A site built from exposed strands, an aromatic patch and several basic side chains poses a mixed chemical problem: a binder must cover nonpolar surface while compensating the polar groups that it takes out of water. The Ras-associating domain of human Ras and Rab interactor 2 presented such a site to a ranked series of antibody Fv variants. All structures and outcomes were computed predictions, and none was confirmed by experiment.

The target sequence was: FQNYLRVAFQEVNSGCTGKTLLVRPYITTEDVCQICAEKFKVGDPEEYSLFLFVDETWQQLAEDTYPQKIKAELHSRPQPHIFHFVYKRIKN

The starting Fv was: VH: QVQLQESGAGLVKPSETLSLTCGVAGGSISSYDWSWIRQPPGKGLEWIGEILYLGLTSYNPSLKSRVTISVDTSKSQFSLKLSSVTAADTAVYYCARRATTESDSVLFEYWGQGTLVTVSS VL: DIQMTQSPSILSASVGDRVTITCRASQSIGSALAWYQQKPGKAPTLVIYDASTLQSGVPSRFSGTESGTEFTLTISSLQPDDFATYYCQQYLDTPFTFGQGTKLEIK

The predicted pose of the binder on its target:
């Protein structure tokens, strides 16, 4: 359902912490990043972004994109697709 | 149809490392997320951790300093290492595949049959 | 960590009975709750996810409901195959946690 968005916060040593965010359908990537910075207590939020990992590739999501719309499109594909939204450092 | 099978030593001495492997048959290992869950005899289930197919790991904080989960795609296996074991680590250990449903659910749809590991001197 | 408290620990019932098992979360988890059935010597099997959605192949006598942080599993007419231990699991946040279990026994 579109009221939830699962995000993995990537830690320094290939570890992660998974959180499910309660979000509105129209939430932007910028707003998700703001929520993630607060929830994961990062001190340098400008160094982080939200990324999508799907089809064995990484994509940095632009601030004016809509993760819930992206998720809905991925779910509409005829074949199952495992994907992850990852909040991580841009240079990684 | 995916089939999972745990293997490894069933007896481990205190302070040593518990090491288990989960063999994956009937499906790809590299496109899915994998988990370890344990159950002490006569008790409930405890999530140990997971490895996402992108290579990230997440561990139960109660075990985090002692746990390593890894994947060997060439052997279609993923593994658990738990260091510095005590009698409290005696349990049936299960490997599991996370479901591929469309929801954001972390559900365990496929499980191995489980393997008992006893920690005893 | 989110704690899941199951009740009762043991439930005795007869074939044909309506039974209800309860699970309470220590904080709001929305609908991020699953129910598993486990028979002796076997791995758990998924019964319900998203609090109320039946897993494929699960008989319609199983149902799940939620109210706030309280979740119930109901079996409307108990069958011999249903005697097992049942666990709830929250999957809102890591670490994912299970209730301590409810053993459903023949009366």
């Amino acid at each position: 359902f579109q009221n939830y968005l699962r995000v993995a916060f990537q830690e320094v040593n290939s570890g992660c912490t998974g959180k499910t965010l309660l979000v509105r359908p129209y939430i932007t990537t910028e707003d998700v990043c703001q929520i993630c910075a607060e929830k994961f207590k990062v001190g340098d939020p400008e160094e982080y972004s939200l990324f999508l990992f799907v089809d064995e590739t990484w994509q940095q999501l632009a601030e004016d994109t809509y993760p819930q719309k992206i998720k809905a499109e991925l779910h509409s594909r005829p074949q199952p697709h495992i994907f992850h939204f990852v909040y991580k450092r841009i240079k990684n | 149809q995916v089939q999972l099978q745990e293997s490894g030593a069933g007896l481990v001495k205190p302070s040593e490392t518990l090491s288990l492997t989960c063999g994956v048959a009937g499906g790809s290992i590299s496109s899915y997320d994998w988990s370890w869950i344990r159950q002490p005899p006569g008790k409930g289930l405890e999530w140990i951790g997971e490895i996402l197919y992108l290579g990230l790991t997440s561990y139960n904080p109660s075990l985090k300093s002692r746990v390593t989960i890894s994947v060997d795609t060439s052997k279609s296996q993923f593994s658990l290492k738990l260091s510095s074991v005590t009698a409290a680590d005696t349990a049936v250990y299960y490997c599991a595949r996370r479901a591929t449903t469309e929801s954001d659910s972390v559900l365990f749809e496929y499980w191995g049959q489980g393997t008992l590991v006893t920690v005893s001197s | 960590d989110i704690q899941m408290t199951q009740s009762p620990s043991i439930l005795s019932a007869s074939v044909g009975d309506r039974v209800t098992i309860t699970c309470r979360a220590s904080q709001s988890i929305g609908s991020a709750l699953a129910w598993y059935q486990q028979k002796p010597g076997k791995a758990p099997t998924l019964v319900i996810y998203d609090a109320s959605t039946l897993q494929s192949g699960v008989p319609s006598r199983f149902s799940g409901t939620e109210s706030g942080t309280e979740f119930t599993l109901t079996i409307s007419s108990l069958q011999p195959d249903d005697f097992a231990t049942y666990y709830c699991q929250q999957y809102l946040d890591t670490p994912f946690t299970f209730g301590q279990g409810t053993k459903l026994e023949i009366k």

Numbering ran sequentially along each chain. The prefixes H: and L: mark the binder's heavy and light chains, and unprefixed residues belong to the target. Each mutant was made from, and compared with, the best design so far, called the incumbent.

H:p.Tyr53Phe + L:p.Tyr91Asp gave a large predicted loss. In the starting design, H:Tyr53 of CDR-H2 lay against Phe53, Ile82 and His84 and hydrogen-bonded to the Ile82 backbone, while L:Tyr91 of CDR-L3 grazed Arg6 and Thr20. The mutant could not be placed reliably on the target, so neither the missing hydroxyl nor the added charge could be blamed.

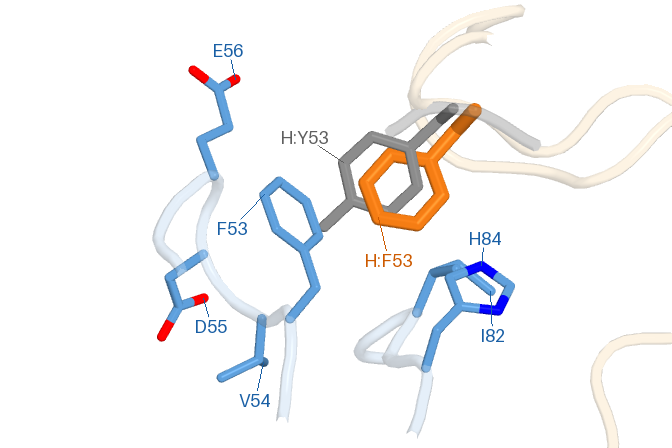
H:p.Tyr53Phe is shown near Phe53, Ile82 and His84, with the old side chain gray, the new one orange and target residues blue. Dashes in these pictures mark polar contacts in a single prediction; the text goes by what most predictions agree on, which may be fewer bonds.

H:p.Tyr53Gln + H:p.Leu54Ser + H:p.Glu102Pro far outperformed the start in silico and became the incumbent. Both smaller CDR-H2 residues stayed against Phe53, and H:Ser54 kept Trp58, but both left His84 and H:Gln53 also left Ile82. Nearby, H:Leu56 reached Val86. In CDR-H3, proline gave up the glutamate's contact with His75. Reduced crowding or a stiffer loop may have helped, although the contacts alone did not explain the gain.

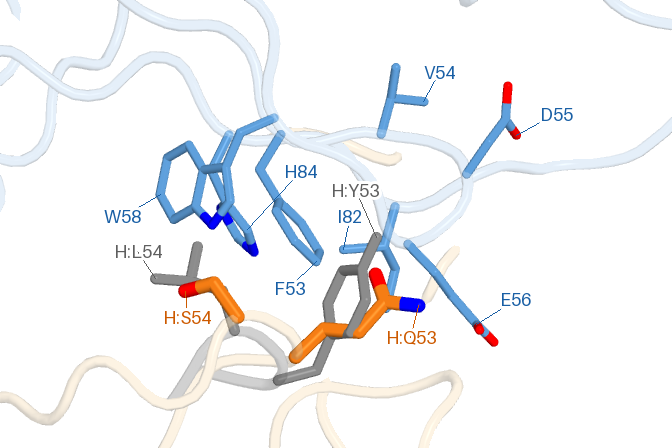
H:p.Tyr53Gln + H:p.Leu54Ser is shown beside Phe53, Trp58, Ile82 and His84.

L:p.Ser31Ile + L:p.Asp93Trp + L:p.Thr94Gln underperformed in silico and was set aside. L:Trp93 rested on Tyr4 and Thr20 without the aspartate's hydrogen bond to the Thr20 backbone, and L:Gln94 lost the threonine's main-chain pairing with Gly18, bonding to the Lys19 backbone instead. Neither residue at L:31 made steady contact. New packing apparently failed to compensate for the disturbed strand pairing.

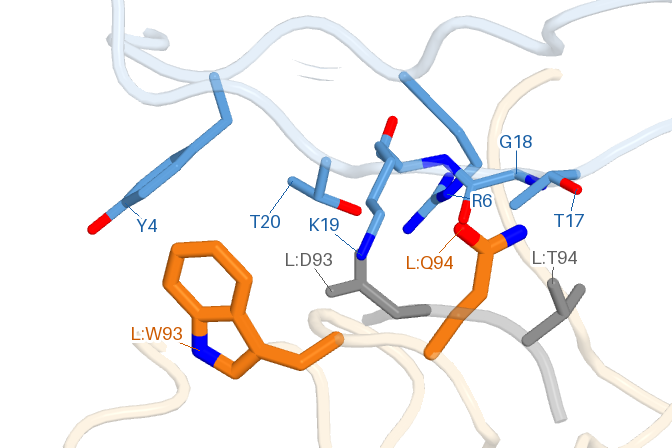
L:p.Asp93Trp + L:p.Thr94Gln appears with Tyr4, Gly18, Lys19 and Thr20.

With H:p.Thr100Ile + H:p.Asp104Ala + L:p.Leu92Asp, the predicted loss was large. Alanine removed the CDR-H3 salt bridge to Lys71, and the hydrogen bond to Arg6 also disappeared. L:Asp92 exchanged leucine's packing on Thr20 for a salt bridge with Lys19, while H:Ile100 added Pro80 to its contact with Ile82. The cost could not be assigned to any one change.

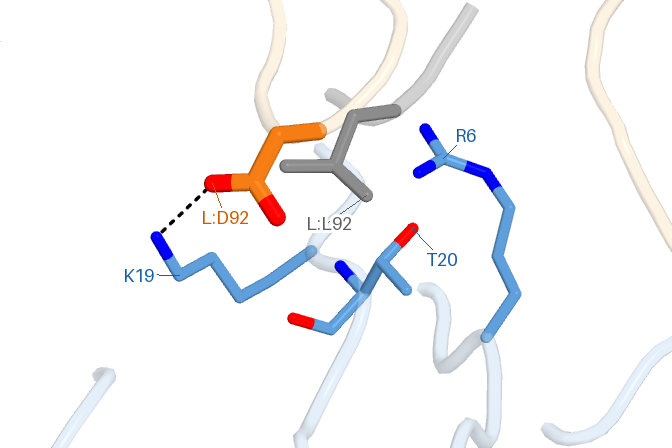
L:p.Leu92Asp is drawn with Arg6, Lys19 and Thr20.

H:p.Ser58Asp + L:p.Ala32Phe produced a predicted gain, and both changes were carried forward. Where H:Ser58 had bonded to the Cys16 backbone, the longer aspartate reached the Gly18 backbone and lay along Cys16 and Thr17. In CDR-L1, phenylalanine covered Tyr4 and Thr20, whereas alanine had made no lasting contact. Either a better-placed hydrogen-bond acceptor or the added aromatic surface could have been responsible.

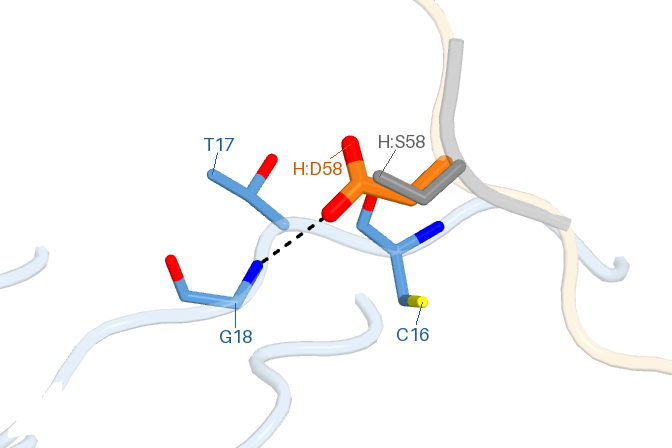
H:p.Ser58Asp is shown alongside Cys16, Thr17 and Gly18.

H:p.Ser54Leu + H:p.Thr101Ser + L:p.Tyr91Ser roughly matched the incumbent in silico and was not retained. Leucine extended the contacts of H:54 to His84 and Val86, and the L:Ser91 backbone bonded to Arg6, which tyrosine had only brushed. H:101 remained at the fringe of His75. The added contacts brought no net benefit.

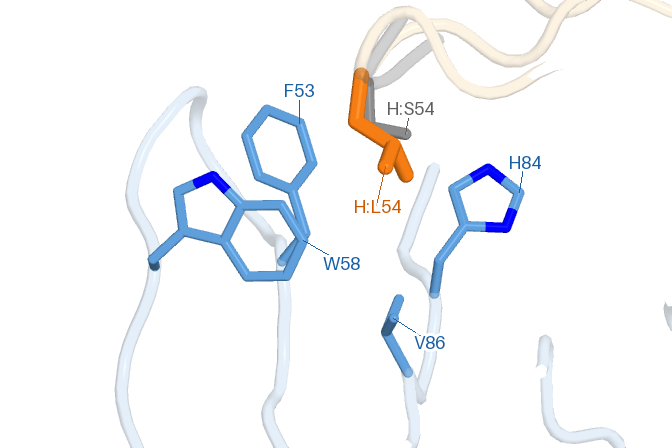
H:p.Ser54Leu appears among Phe53, Trp58, His84 and Val86.

H:p.Glu109Asp was predicted to be neutral, leaving the incumbent in place. This CDR-H3 position had no stable target contact before or after, so shortening the side chain while keeping its charge plausibly mattered little, despite some contact shifts elsewhere.

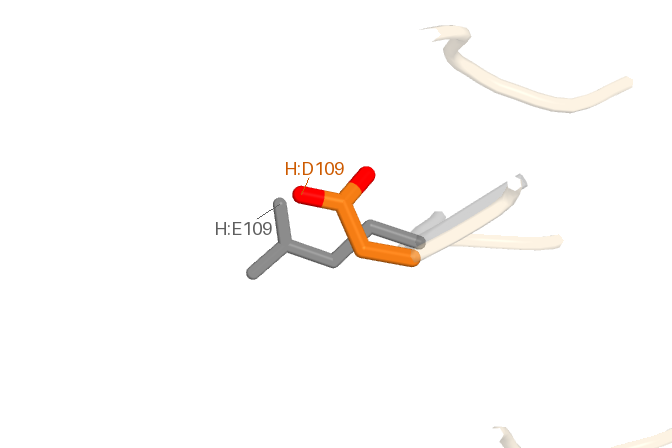
H:p.Glu109Asp is shown with no target residue close enough to draw.

L:p.Tyr91Ser alone yielded a slight predicted gain and entered the incumbent. Its backbone again bonded to Arg6, and H:Asp104 gained hydrogen bonds and packing with the same arginine. Removing the ring may have let both CDR3 loops settle around Arg6. The result also suggested that the two accompanying heavy-chain changes had earlier offset this small benefit.

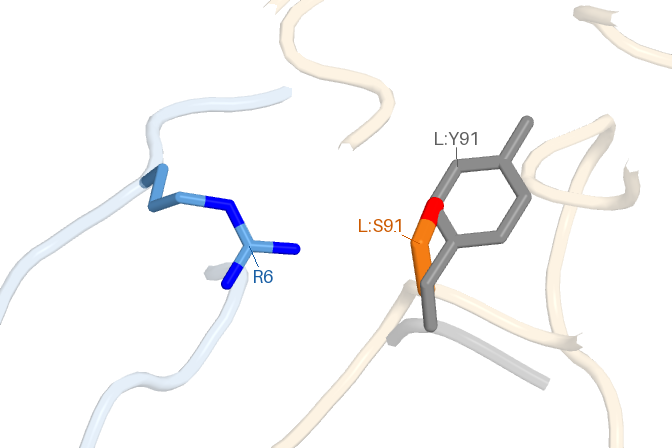
L:p.Tyr91Ser is drawn next to Arg6.

H:p.Gln53Tyr + H:p.Ser54Leu + H:p.Leu56Ile underperformed by a wide margin in silico. Tyrosine and leucine recovered their starting contacts, including His84, but H:Ile56 lost touch with Ser14. Main-chain pairing also lapsed between H:Thr57 and Ser14, L:Leu92 and Thr20, and L:Thr94 and Gly18. Because H:Leu54 had been tolerated in another combination, the tyrosine, the β-branched isoleucine or their combined effect more likely disturbed the fit.

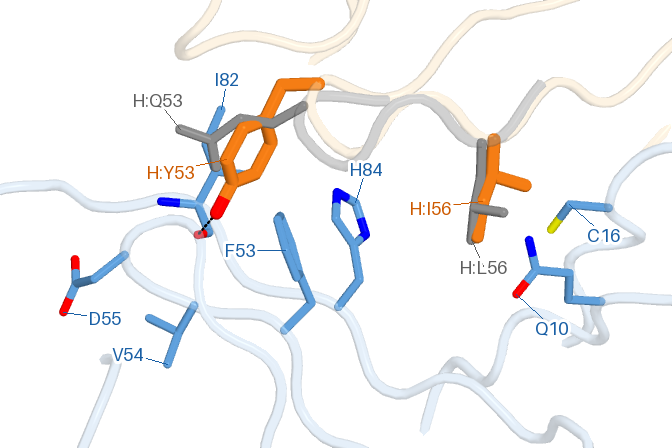
H:p.Gln53Tyr + H:p.Leu56Ile is shown with Gln10, Cys16, Phe53, Ile82 and His84.

For H:p.Asp58His + L:p.Thr94Leu, the result was a large predicted loss. Histidine bonded to the backbone of Thr17 in place of Gly18, and leucine merely rested on Gly18, without threonine's hydrogen bonds to Gly18 and Lys19. H:Thr57 also parted from Ser14. Both chains thus lost polar anchors on the same stretch, a likely source of the penalty.

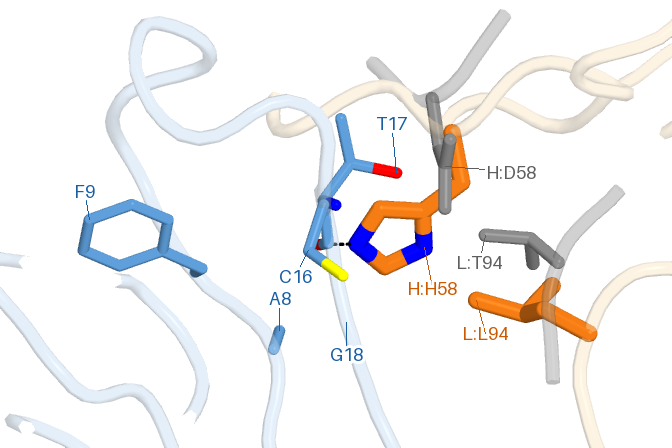
H:p.Asp58His + L:p.Thr94Leu appears near Ala8, Cys16, Thr17 and Gly18.

H:p.Asp58Trp underperformed the incumbent in silico. The indole lay against Arg6 and Gly18 but gave up the aspartate's bond to Gly18 and its contacts with Cys16 and Thr17, while H:Leu56 and H:Thr57 released Ser14. This isolated change suggested that a compact polar residue seated CDR-H2 better than a large ring.

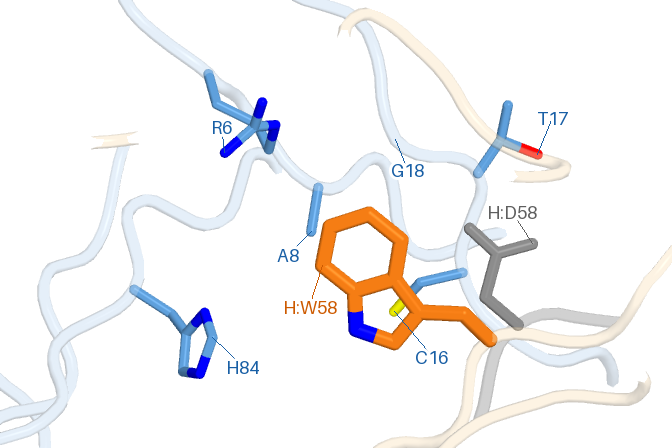
H:p.Asp58Trp is drawn with Arg6, Cys16, Thr17 and Gly18.

H:p.Asp104Val + L:p.Thr94Ser led to a predicted loss. Valine packed against Tyr4, Leu5, Arg6 and Thr20, at the expense of the Lys71 salt bridge and the hydrogen bonds to Arg6. L:Ser94 preserved some of threonine's hydrogen bonding but lost the main-chain pairing with Gly18, so even this conservative change may have contributed.

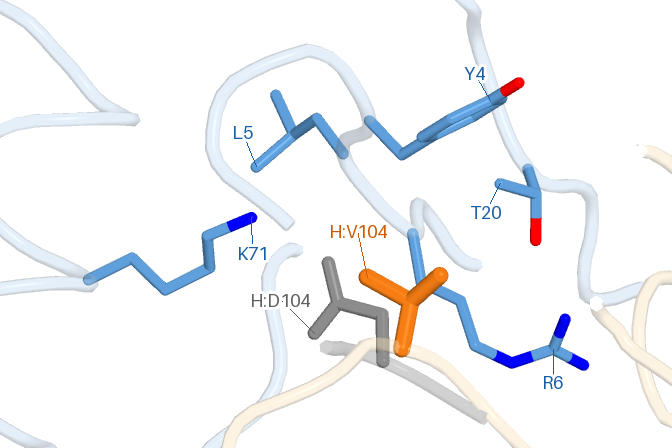
H:p.Asp104Val is shown among Tyr4, Leu5, Arg6, Thr20 and Lys71.

H:p.Val106Ala made no appreciable difference in silico and was not kept. Alanine withdrew most of valine's contact with Arg6, while the H:Ser103 backbone acquired a bond to that arginine. CDR-H3 may have rearranged enough to compensate.

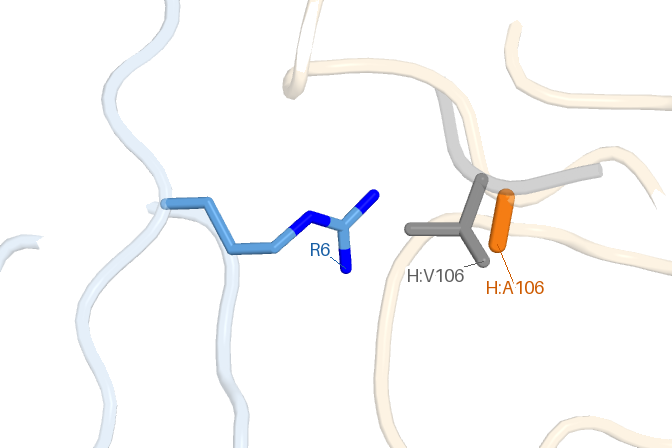
H:p.Val106Ala appears beside Arg6.

H:p.Leu52His + H:p.Asp104Trp + L:p.Ser31Met came out about level in silico, and the incumbent stood. Histidine maintained leucine's contact with His84, and methionine just reached Phe1. Tryptophan abandoned Arg6 and Lys71 for Phe1 and His75. The salt bridge therefore seemed dispensable in this combination, perhaps because broad aromatic packing replaced it.

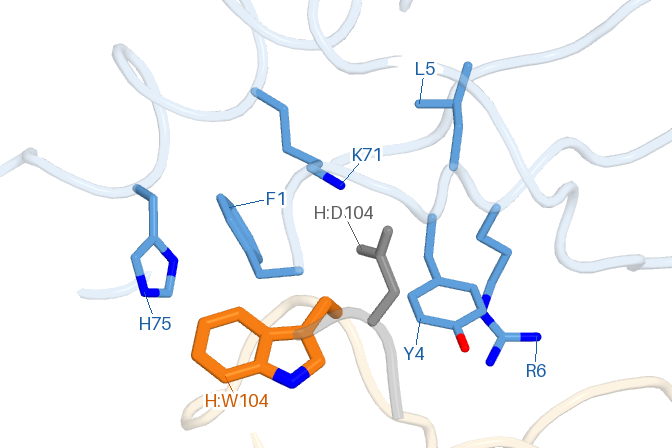
H:p.Asp104Trp is drawn with Phe1, Arg6, Lys71 and His75.

H:p.Ser103Val + L:p.Ser91Tyr + L:p.Asp93Trp incurred a predicted loss. Valine reached Lys71, His75 and Phe83 from a previously unengaged position, and both light-chain positions kept their contacts. However, H:Asp104 lost its hydrogen bonds to Arg6, and H:Pro102 left His75. Added bulk may have displaced CDR-H3, consistent with the earlier slight preference for serine at L:91.

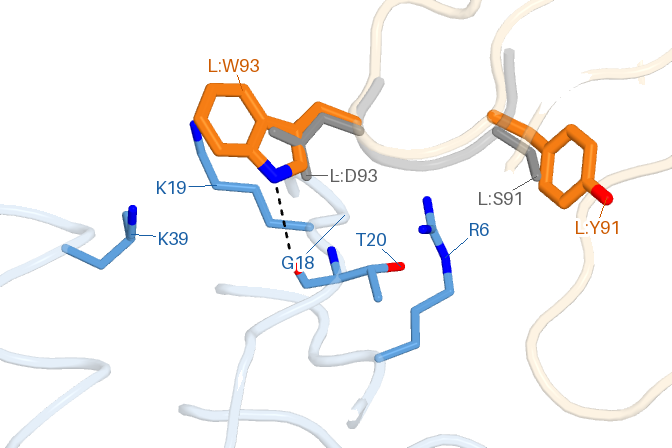
L:p.Ser91Tyr + L:p.Asp93Trp is shown near Arg6, Lys19 and Thr20.

The best design of the series carried H:p.Tyr53Gln + H:p.Leu54Ser + H:p.Ser58Asp + H:p.Glu102Pro + L:p.Ala32Phe + L:p.Tyr91Ser. It far outperformed the start in silico, and its interface was predicted with confidence.

Its sequence was: VH: QVQLQESGAGLVKPSETLSLTCGVAGGSISSYDWSWIRQPPGKGLEWIGEILQSGLTDYNPSLKSRVTISVDTSKSQFSLKLSSVTAADTAVYYCARRATTPSDSVLFEYWGQGTLVTVSS VL: DIQMTQSPSILSASVGDRVTITCRASQSIGSFLAWYQQKPGKAPTLVIYDASTLQSGVPSRFSGTESGTEFTLTISSLQPDDFATYYCQQSLDTPFTFGQGTKLEIK

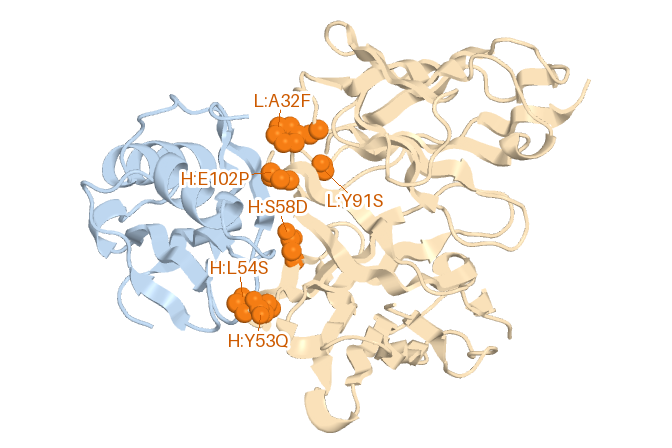
The whole final complex is shown with the target pale blue, the binder pale orange and side chains that differ from the start as orange spheres.

Overall, the predictions favored a binder that followed the target backbone from Ser14 to Thr20, through H:Thr57, H:Asp58, L:Leu92, L:Asp93 and L:Thr94. They preferred a compact hydrogen-bonding side chain at H:58 and threonine at L:94, although the latter was never varied alone. Around Arg6 and Lys71, they favored a small residue at L:91 alongside aspartate at H:104, where tryptophan was tolerated in one combination. Modest polar residues at H:53 and H:54 against Phe53, proline at H:102 near His75, and an aromatic ring at L:32 over Tyr4 and Thr20 were supported only as parts of combined changes. The predictions disfavored large rings at H:58 and, more generally, extra side-chain packing obtained at the cost of hydrogen bonds along that stretch of target backbone.